Side-chain swaps in a nanobody modeled against a Flavivirga OmpH family protein

Target, an OmpH family outer membrane protein from Flavivirga: MNLQKTILSLLFFIIASSVTFAQQDVDSQINDLIKKDNVMLTENDKSLKLTEEQTLKLKEAYKKLVLFENDLPRSKKKKKEAYREAMTPILSETMAYKRSLLTSKQLAAYNAYDAR

Starting binder, a 125-residue nanobody: QVQLQESGGGLVQAGGSLRLSCAASGHSFRTYPMGWFRQAPGKEREFVGAISGREGITSYADSVKDRFTISRDNAKNTVYLEMNNLKPEDTAVYYCAALDFPFIDTSDPDLYDYWGQGTQVTVSS

Predicted complex (target, then binder):
Amino acid sequence: MNLQKTILSLLFFIIASSVTFAQQDVDSQINDLIKKDNVMLTENDKSLKLTEEQTLKLKEAYKKLVLFENDLPRSKKKKKEAYREAMTPILSETMAYKRSLLTSKQLAAYNAYDAR
Amino acid sequence: QVQLQESGGGLVQAGGSLRLSCAASGHSFRTYPMGWFRQAPGKEREFVGAISGREGITSYADSVKDRFTISRDNAKNTVYLEMNNLKPEDTAVYYCAALDFPFIDTSDPDLYDYWGQGTQVTVSS
């Protein structure tokens, strides 16, 4: 087996491992955001939990949000004003979409929790 | 301004358990995500796990998942790290840290604003 083929195999292994690790981190971050929503929604009424359909739709939006943050340069993350400026548009879109998915009762519960 | 103080470190035999505490004072405790990090000699500070503010949602590094549990007691302004089935590789100085900003990824130590002084955990074989 020649050296060049061995080096390429090691590079594919490293790249594949990094992609696999990043994908697992992304899924875990998305799931944590959903869990956070359900804690907020169900503090006073367990029936207000996200439905399966709401969860699937919201996970798609959170994937975009999580990937966007992960792709930001570290220099922007280290400067809170730069981070805030970069993140505000996608955070605003994600929150508007979440509100469009929630029932009136769910939205009231979420807003009450968030305001406290 | 948030001030953090770890306690509960010590010497423990492999397979044993230990509970660390992180007492917070100053700014509002309930709104801050809290993280646990550790640093072994000659290594960089590494992520152990984090807990969100009031919601209490936890995340963990793969190396400690299923062995370590983070919880918080907002009445006491305290975050805990329950460590079970300890291994010699867990030997490190353990730090708690607090964010004052809503990052989604809480695993990067460079983004944390406030740090405790650390507590030594030593796991003997």

The site was largely helical. The binder's CDR2 lay against target D32 to M40, Y113 and R116, while CDR3 met target L65, E69 and a lysine- and arginine-rich stretch from R74 to R84. Numbering is sequential along each chain and follows no antibody scheme. All structures and binding effects were computed, and none was tested experimentally. Each variant was made from the current lead, initially the starting binder, and compared with it.

L111Y replaced a CDR3 leucine that rested against target K77 and K78. Under this swap, predicted binding was far worse. No reliable pose emerged, but a rigid aromatic ring may fit poorly where leucine met the hydrocarbon stems of the lysines.

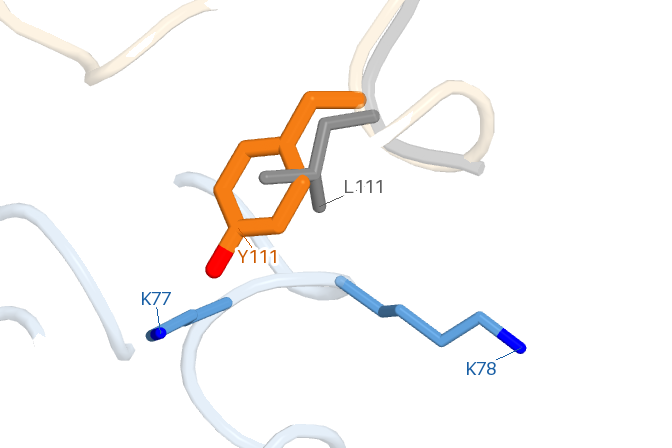
L111Y laid onto the earlier pose near target K77 and K78, with the old side chain gray, the new one orange and target residues blue. These views use one predicted model apiece and draw its polar contacts as dashes; only those that persist from model to model count as bonds in the text.

E55W changed a CDR2 glutamate lying against target K36, V39 and M40. Of the current lead and this variant, the lead was the better predicted binder by far. The variant could not be placed with confidence. Tryptophan may be too bulky here, and it removed a negative charge near target K36.

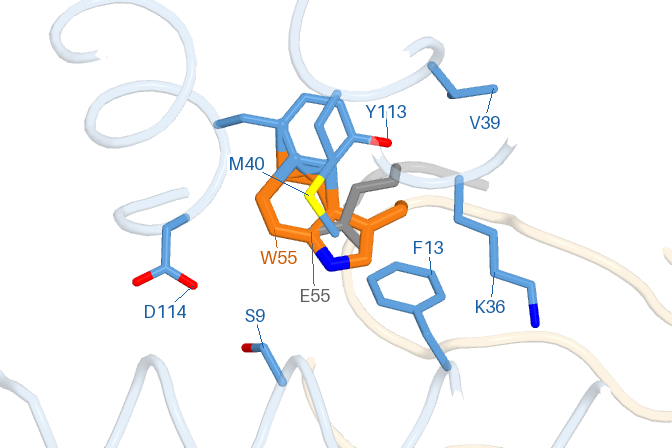
E55W with target K36, V39, M40 and Y113.

E55S/I57P/D108A altered the same glutamate, a CDR2 isoleucine touching target D32, K35 and K36, and a CDR3 aspartate salt-bridged to target R74. Carrying these swaps, the binder was predicted to bind far worse than the current lead. Its pose was uncertain. Alanine cannot form the salt bridge and proline constrains the backbone, but the individual effects could not be separated.

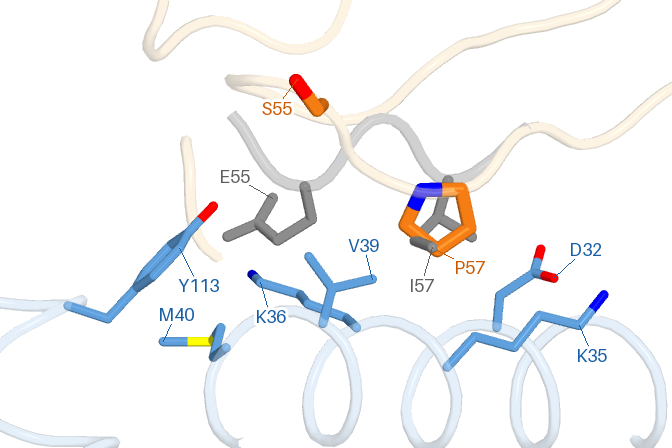
I57P and E55S laid onto the earlier pose, with target D32, K35, K36, V39 and M40.

E55Q/I57L/F103L revisited both CDR2 positions and replaced a CDR3 phenylalanine that leaned on target Y83. Under this combination, modeled binding was much poorer. No dependable complex was obtained, so it remained unclear whether the lost charge or either reshaped hydrophobic side chain was responsible.

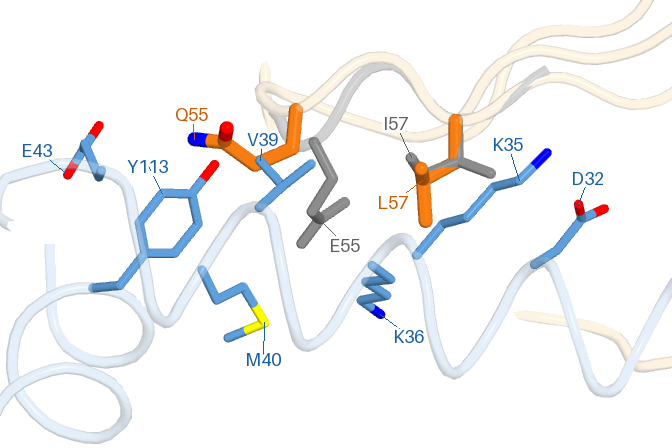
E55Q and I57L laid onto the earlier pose, with target D32, K35, K36, V39 and M40.

R54F/I57T/F103G changed binder I57 and F103, which touched the target's D32 to K36 patch and Y83 respectively, along with R54 in CDR2. That arginine lay against target Y113 and hydrogen-bonded to the backbone of Y113 and R116, despite sitting near the like charge of R116. Between this variant and the current lead, the prediction strongly favored the lead. The variant had no trustworthy pose. Losing the arginine's hydrogen-bond donors and trimming nonpolar side chains could each have contributed.

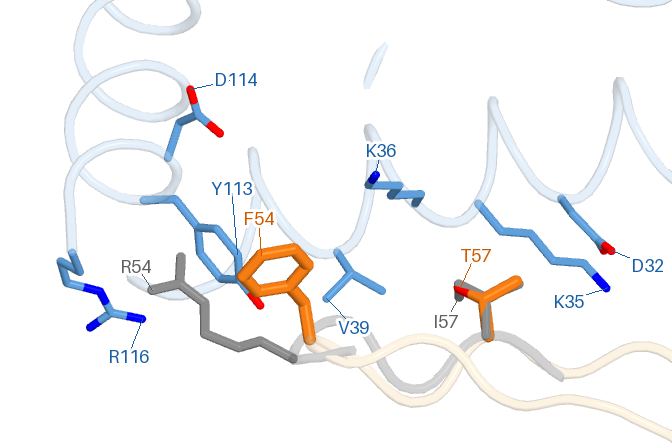
R54F and I57T laid onto the earlier pose, with target D32, K35, K36, Y113 and R116.

R54V changed only the arginine that reached target Y113 and R116. With valine there, the binder was expected to bind far worse than the current lead. Modeling gave no convincing placement. Valine is short and has no side-chain donors, so the arginine's reach and hydrogen bonds probably outweighed any repulsion from target R116.

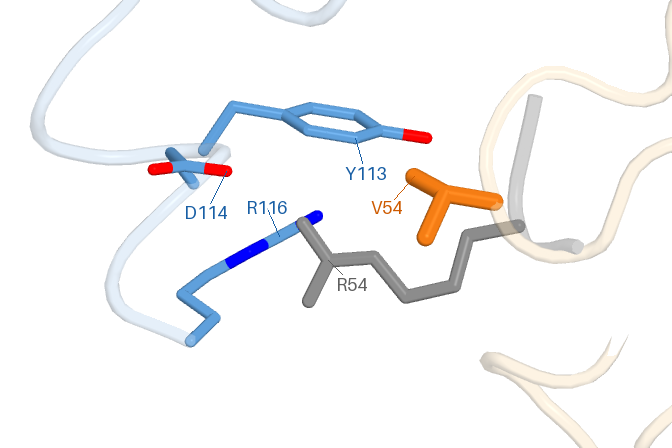
R54V laid onto the earlier pose, with target Y113, D114 and R116.

F101H/F103L/I104L changed three CDR3 residues. Binder F101 had touched target K80, Y83 and R84, and F103 had touched Y83. Binder I104 had rested on target L65 and E69, with a backbone hydrogen bond to E69. Under these swaps, predicted binding was better, and the variant became the current lead.

The new H101 hydrogen-bonded to the backbone of target K77 while staying against K80 and Y83. Binder L103 touched target K77 as well as Y83, and L104 added target V66 to the isoleucine's contacts. Elsewhere, binder P102 gained a backbone hydrogen bond to target Y83, and binder D105 met target Q29. Binder E55 left target M40, and binder D100 and D113 lost their salt bridges with target K80. A closer fit around target K77 may have outweighed these losses, though no single swap could be credited from this variant.

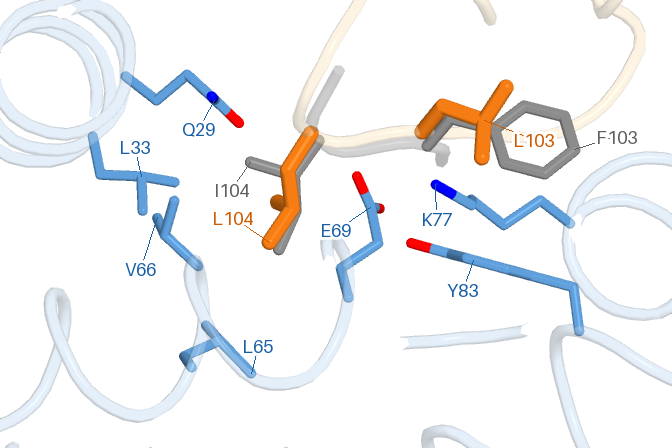
I104L and F103L with target L65, V66, E69, K77 and Y83.

R54K/L104V/D108E made conservative changes to the binder residues contacting target Y113 and R116, target L65, V66 and E69, and target R74, respectively. Of the two designs, the current lead was by far the better predicted binder. K54 lacked the arginine's hydrogen bonds and left a positive charge near target R116. V104 kept the backbone bond to target E69 and touched Q29, but no longer reached L65 or V66. E108 retained the salt bridge, while binder P102 lost its bond to target Y83. The changes at 54 and 104 offered plausible explanations, although neither was isolated.

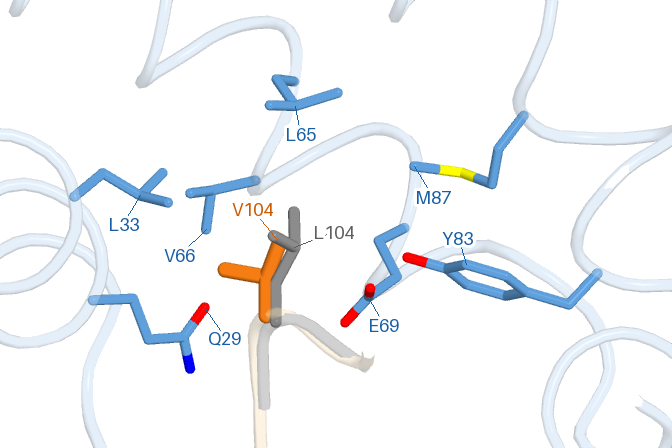
L104V with target Q29, L65, V66 and E69.

H101F restored phenylalanine in place of the histidine that bonded to the backbone of target K77 and touched K80 and Y83. Carrying it, the binder was computed to bind far worse than the current lead. No pose could be assigned confidently. Phenylalanine had been accommodated in the starting loop, but beside binder L103 and L104 the histidine's polar ring appeared important, probably for its hydrogen bond.

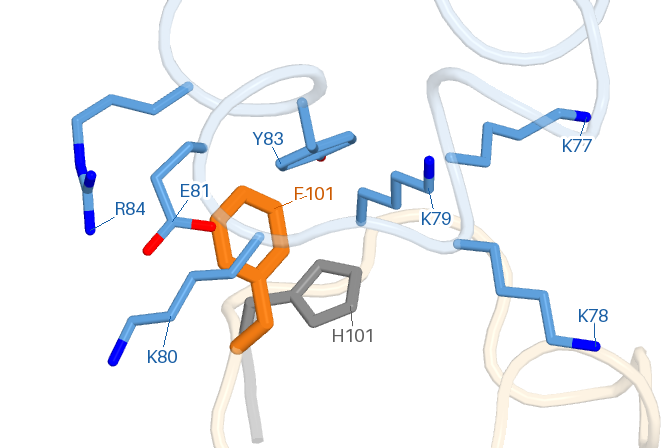
H101F laid onto the earlier pose, with target K77, K80, Y83 and R84.

Y32Q/T58I/D108E altered a CDR1 tyrosine that grazed target K80, a CDR2 threonine at the edge of target D32, and the aspartate paired with target R74. Under these swaps, predicted binding fell sharply. The complex was poorly defined. The tyrosine and threonine might have supported the binder's own loops, but their effects could not be distinguished from that of lengthening the acid.

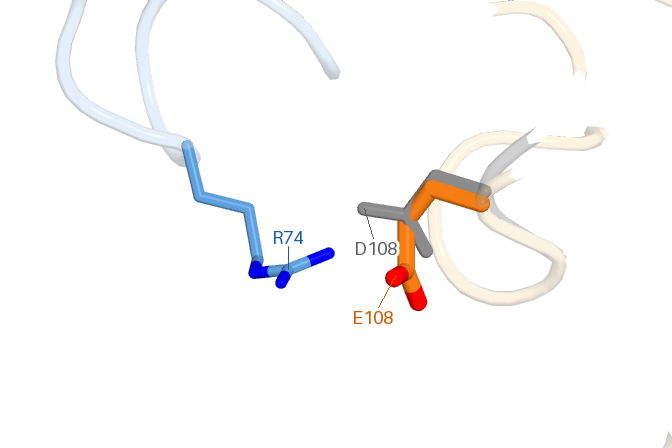
D108E laid onto the earlier pose, with target R74.

L103E put a carboxylate in place of the leucine lying against target K77 and Y83. Of the current lead and this variant, the lead was predicted to bind much better. The variant's placement was unreliable. Despite the nearby lysine, this position seemed to need nonpolar surface, which both leucine and the original phenylalanine supplied.

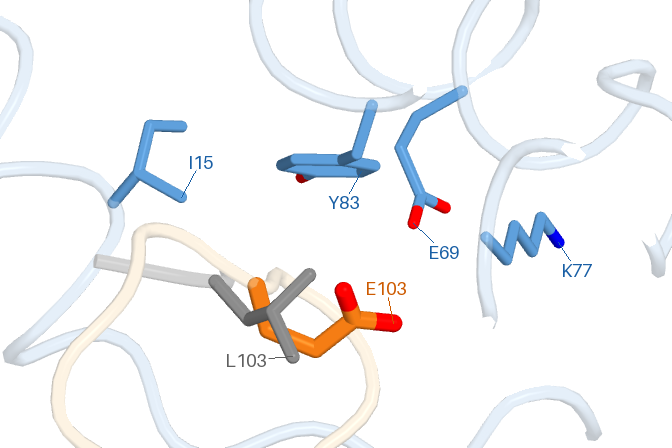
L103E with target E69, K77 and Y83.

L111N exchanged the leucine against target K77 and K78 for a polar amide of similar size. With asparagine, the binder was expected to bind far worse than the current lead. No credible pose resulted. Taken with L111Y, this suggested that the lysine stems suit an aliphatic partner better than a polar or large aromatic one.

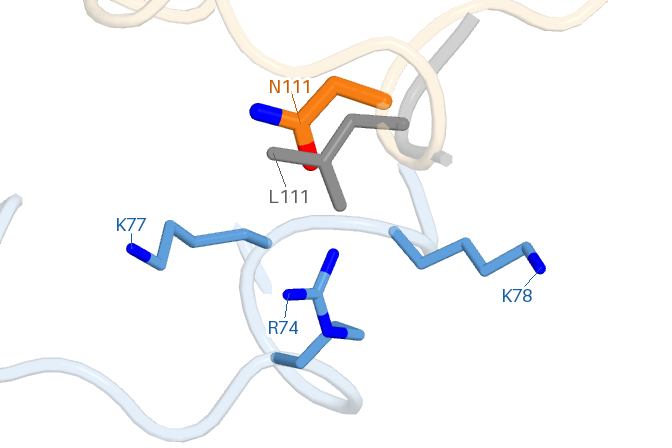
L111N laid onto the earlier pose, with target R74, K77 and K78.

D108E alone lengthened the acid salt-bridged to target R74 by one methylene. Under this swap, modeled binding was far worse. The pose shifted, and E108 lost R74 and only brushed target K77 and K78. Binder D110 also lost its salt bridge with R74, L103 left target K77, and P102 lost its bond to target Y83. Glutamate had reached R74 in R54K/L104V/D108E, so the pairing was possible, but the shorter aspartate seemed to hold the loop in place more reliably.

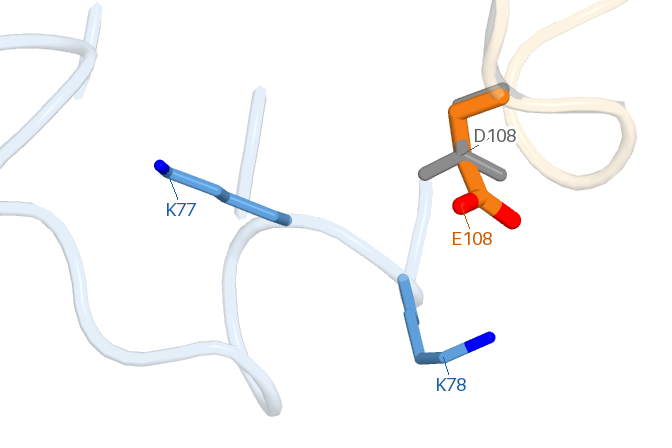
D108E with target K77 and K78, the old binder laid onto the new pose.

R54L replaced the arginine that lay on target Y113 and bonded to the backbone of Y113 and R116. Between the two designs, the current lead was the much stronger predicted binder. The variant's pose remained unresolved. Leucine is longer than valine but also lacks side-chain donors, again suggesting that nonpolar contact cannot replace the guanidinium group.

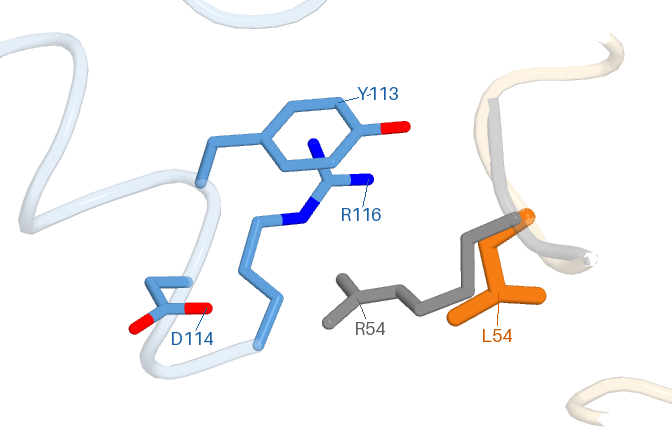
R54L laid onto the earlier pose, with target Y113, D114 and R116.

H101D placed an acid where histidine met target K77, K80 and Y83. Carrying it, the binder was predicted to bind far worse than the current lead. It could not be positioned with any certainty. Although the surroundings were basic, aspartate has no ring to lay against target Y83 and cannot donate a hydrogen bond to a backbone carbonyl, as histidine probably did.

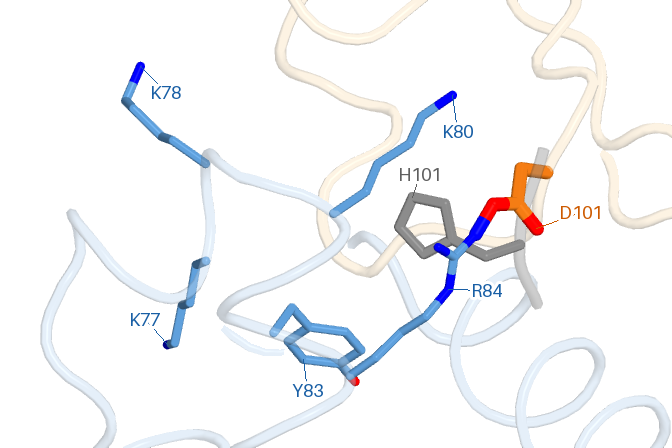
H101D with target K77, K80, Y83 and R84.

L104I restored isoleucine where leucine touched target L65, V66 and E69 and bonded to E69 through its backbone. Under this swap, predicted binding was better, and the variant became the current lead. I104 kept the same partners, so its own contacts did not explain the gain. Binder D110 acquired a backbone hydrogen bond to target K78 and binder L111 reached target R74, while the bond from binder P102 to target Y83 was lost. The beta-branched side chain may have subtly resettled the loop.

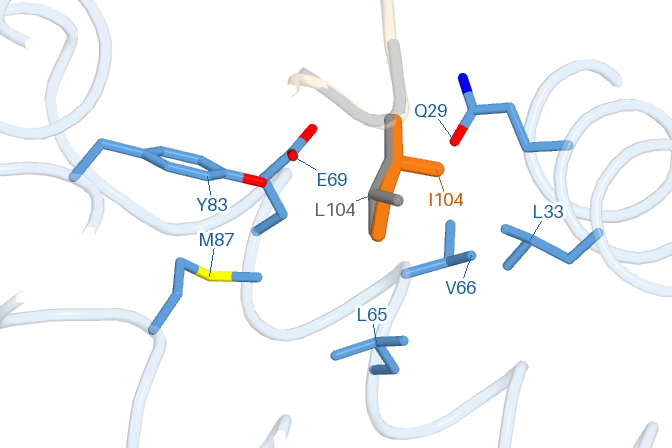
L104I with target L65, V66, E69 and Y83.

The best design overall therefore differed from the start only by F101H/F103L. It had a confidently modeled interface and was predicted to bind far better than the starting binder.

Final binder: QVQLQESGGGLVQAGGSLRLSCAASGHSFRTYPMGWFRQAPGKEREFVGAISGREGITSYADSVKDRFTISRDNAKNTVYLEMNNLKPEDTAVYYCAALDHPLIDTSDPDLYDYWGQGTQVTVSS

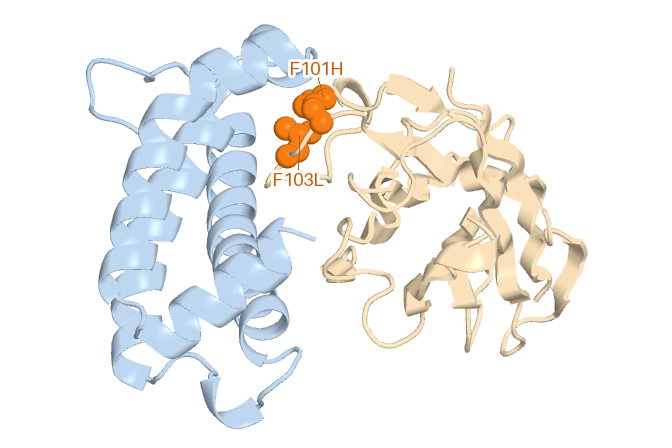
The final complex, with the target pale blue, the binder pale orange and side chains that differ from the start as orange spheres.

Against this target, the predictions favored a CDR3 that combines nonpolar contact with well-placed polar groups. They favored histidine at binder 101, bonding to the backbone of target K77, together with leucine at 103 against target K77 and Y83. Isoleucine was preferred at binder 104 against target L65, V66 and E69, and leucine at 111 against target R74, K77 and K78. Aspartates at binder 108 and 110 paired with target R74, although 110 was never varied. In CDR2, the predictions favored arginine at 54 for the backbone of target Y113 and R116. Binder E55 and I57 covered the target helix from D32 to V39, but I57 was never changed alone.

The predictions disfavored nonpolar replacements at binder 54, tryptophan at 55, tyrosine or asparagine at 111, and a longer acid at 108. They also disfavored acids at 101 and 103, where the target's nearby lysines appeared to be more useful for their hydrocarbon stems and backbone than for their charge.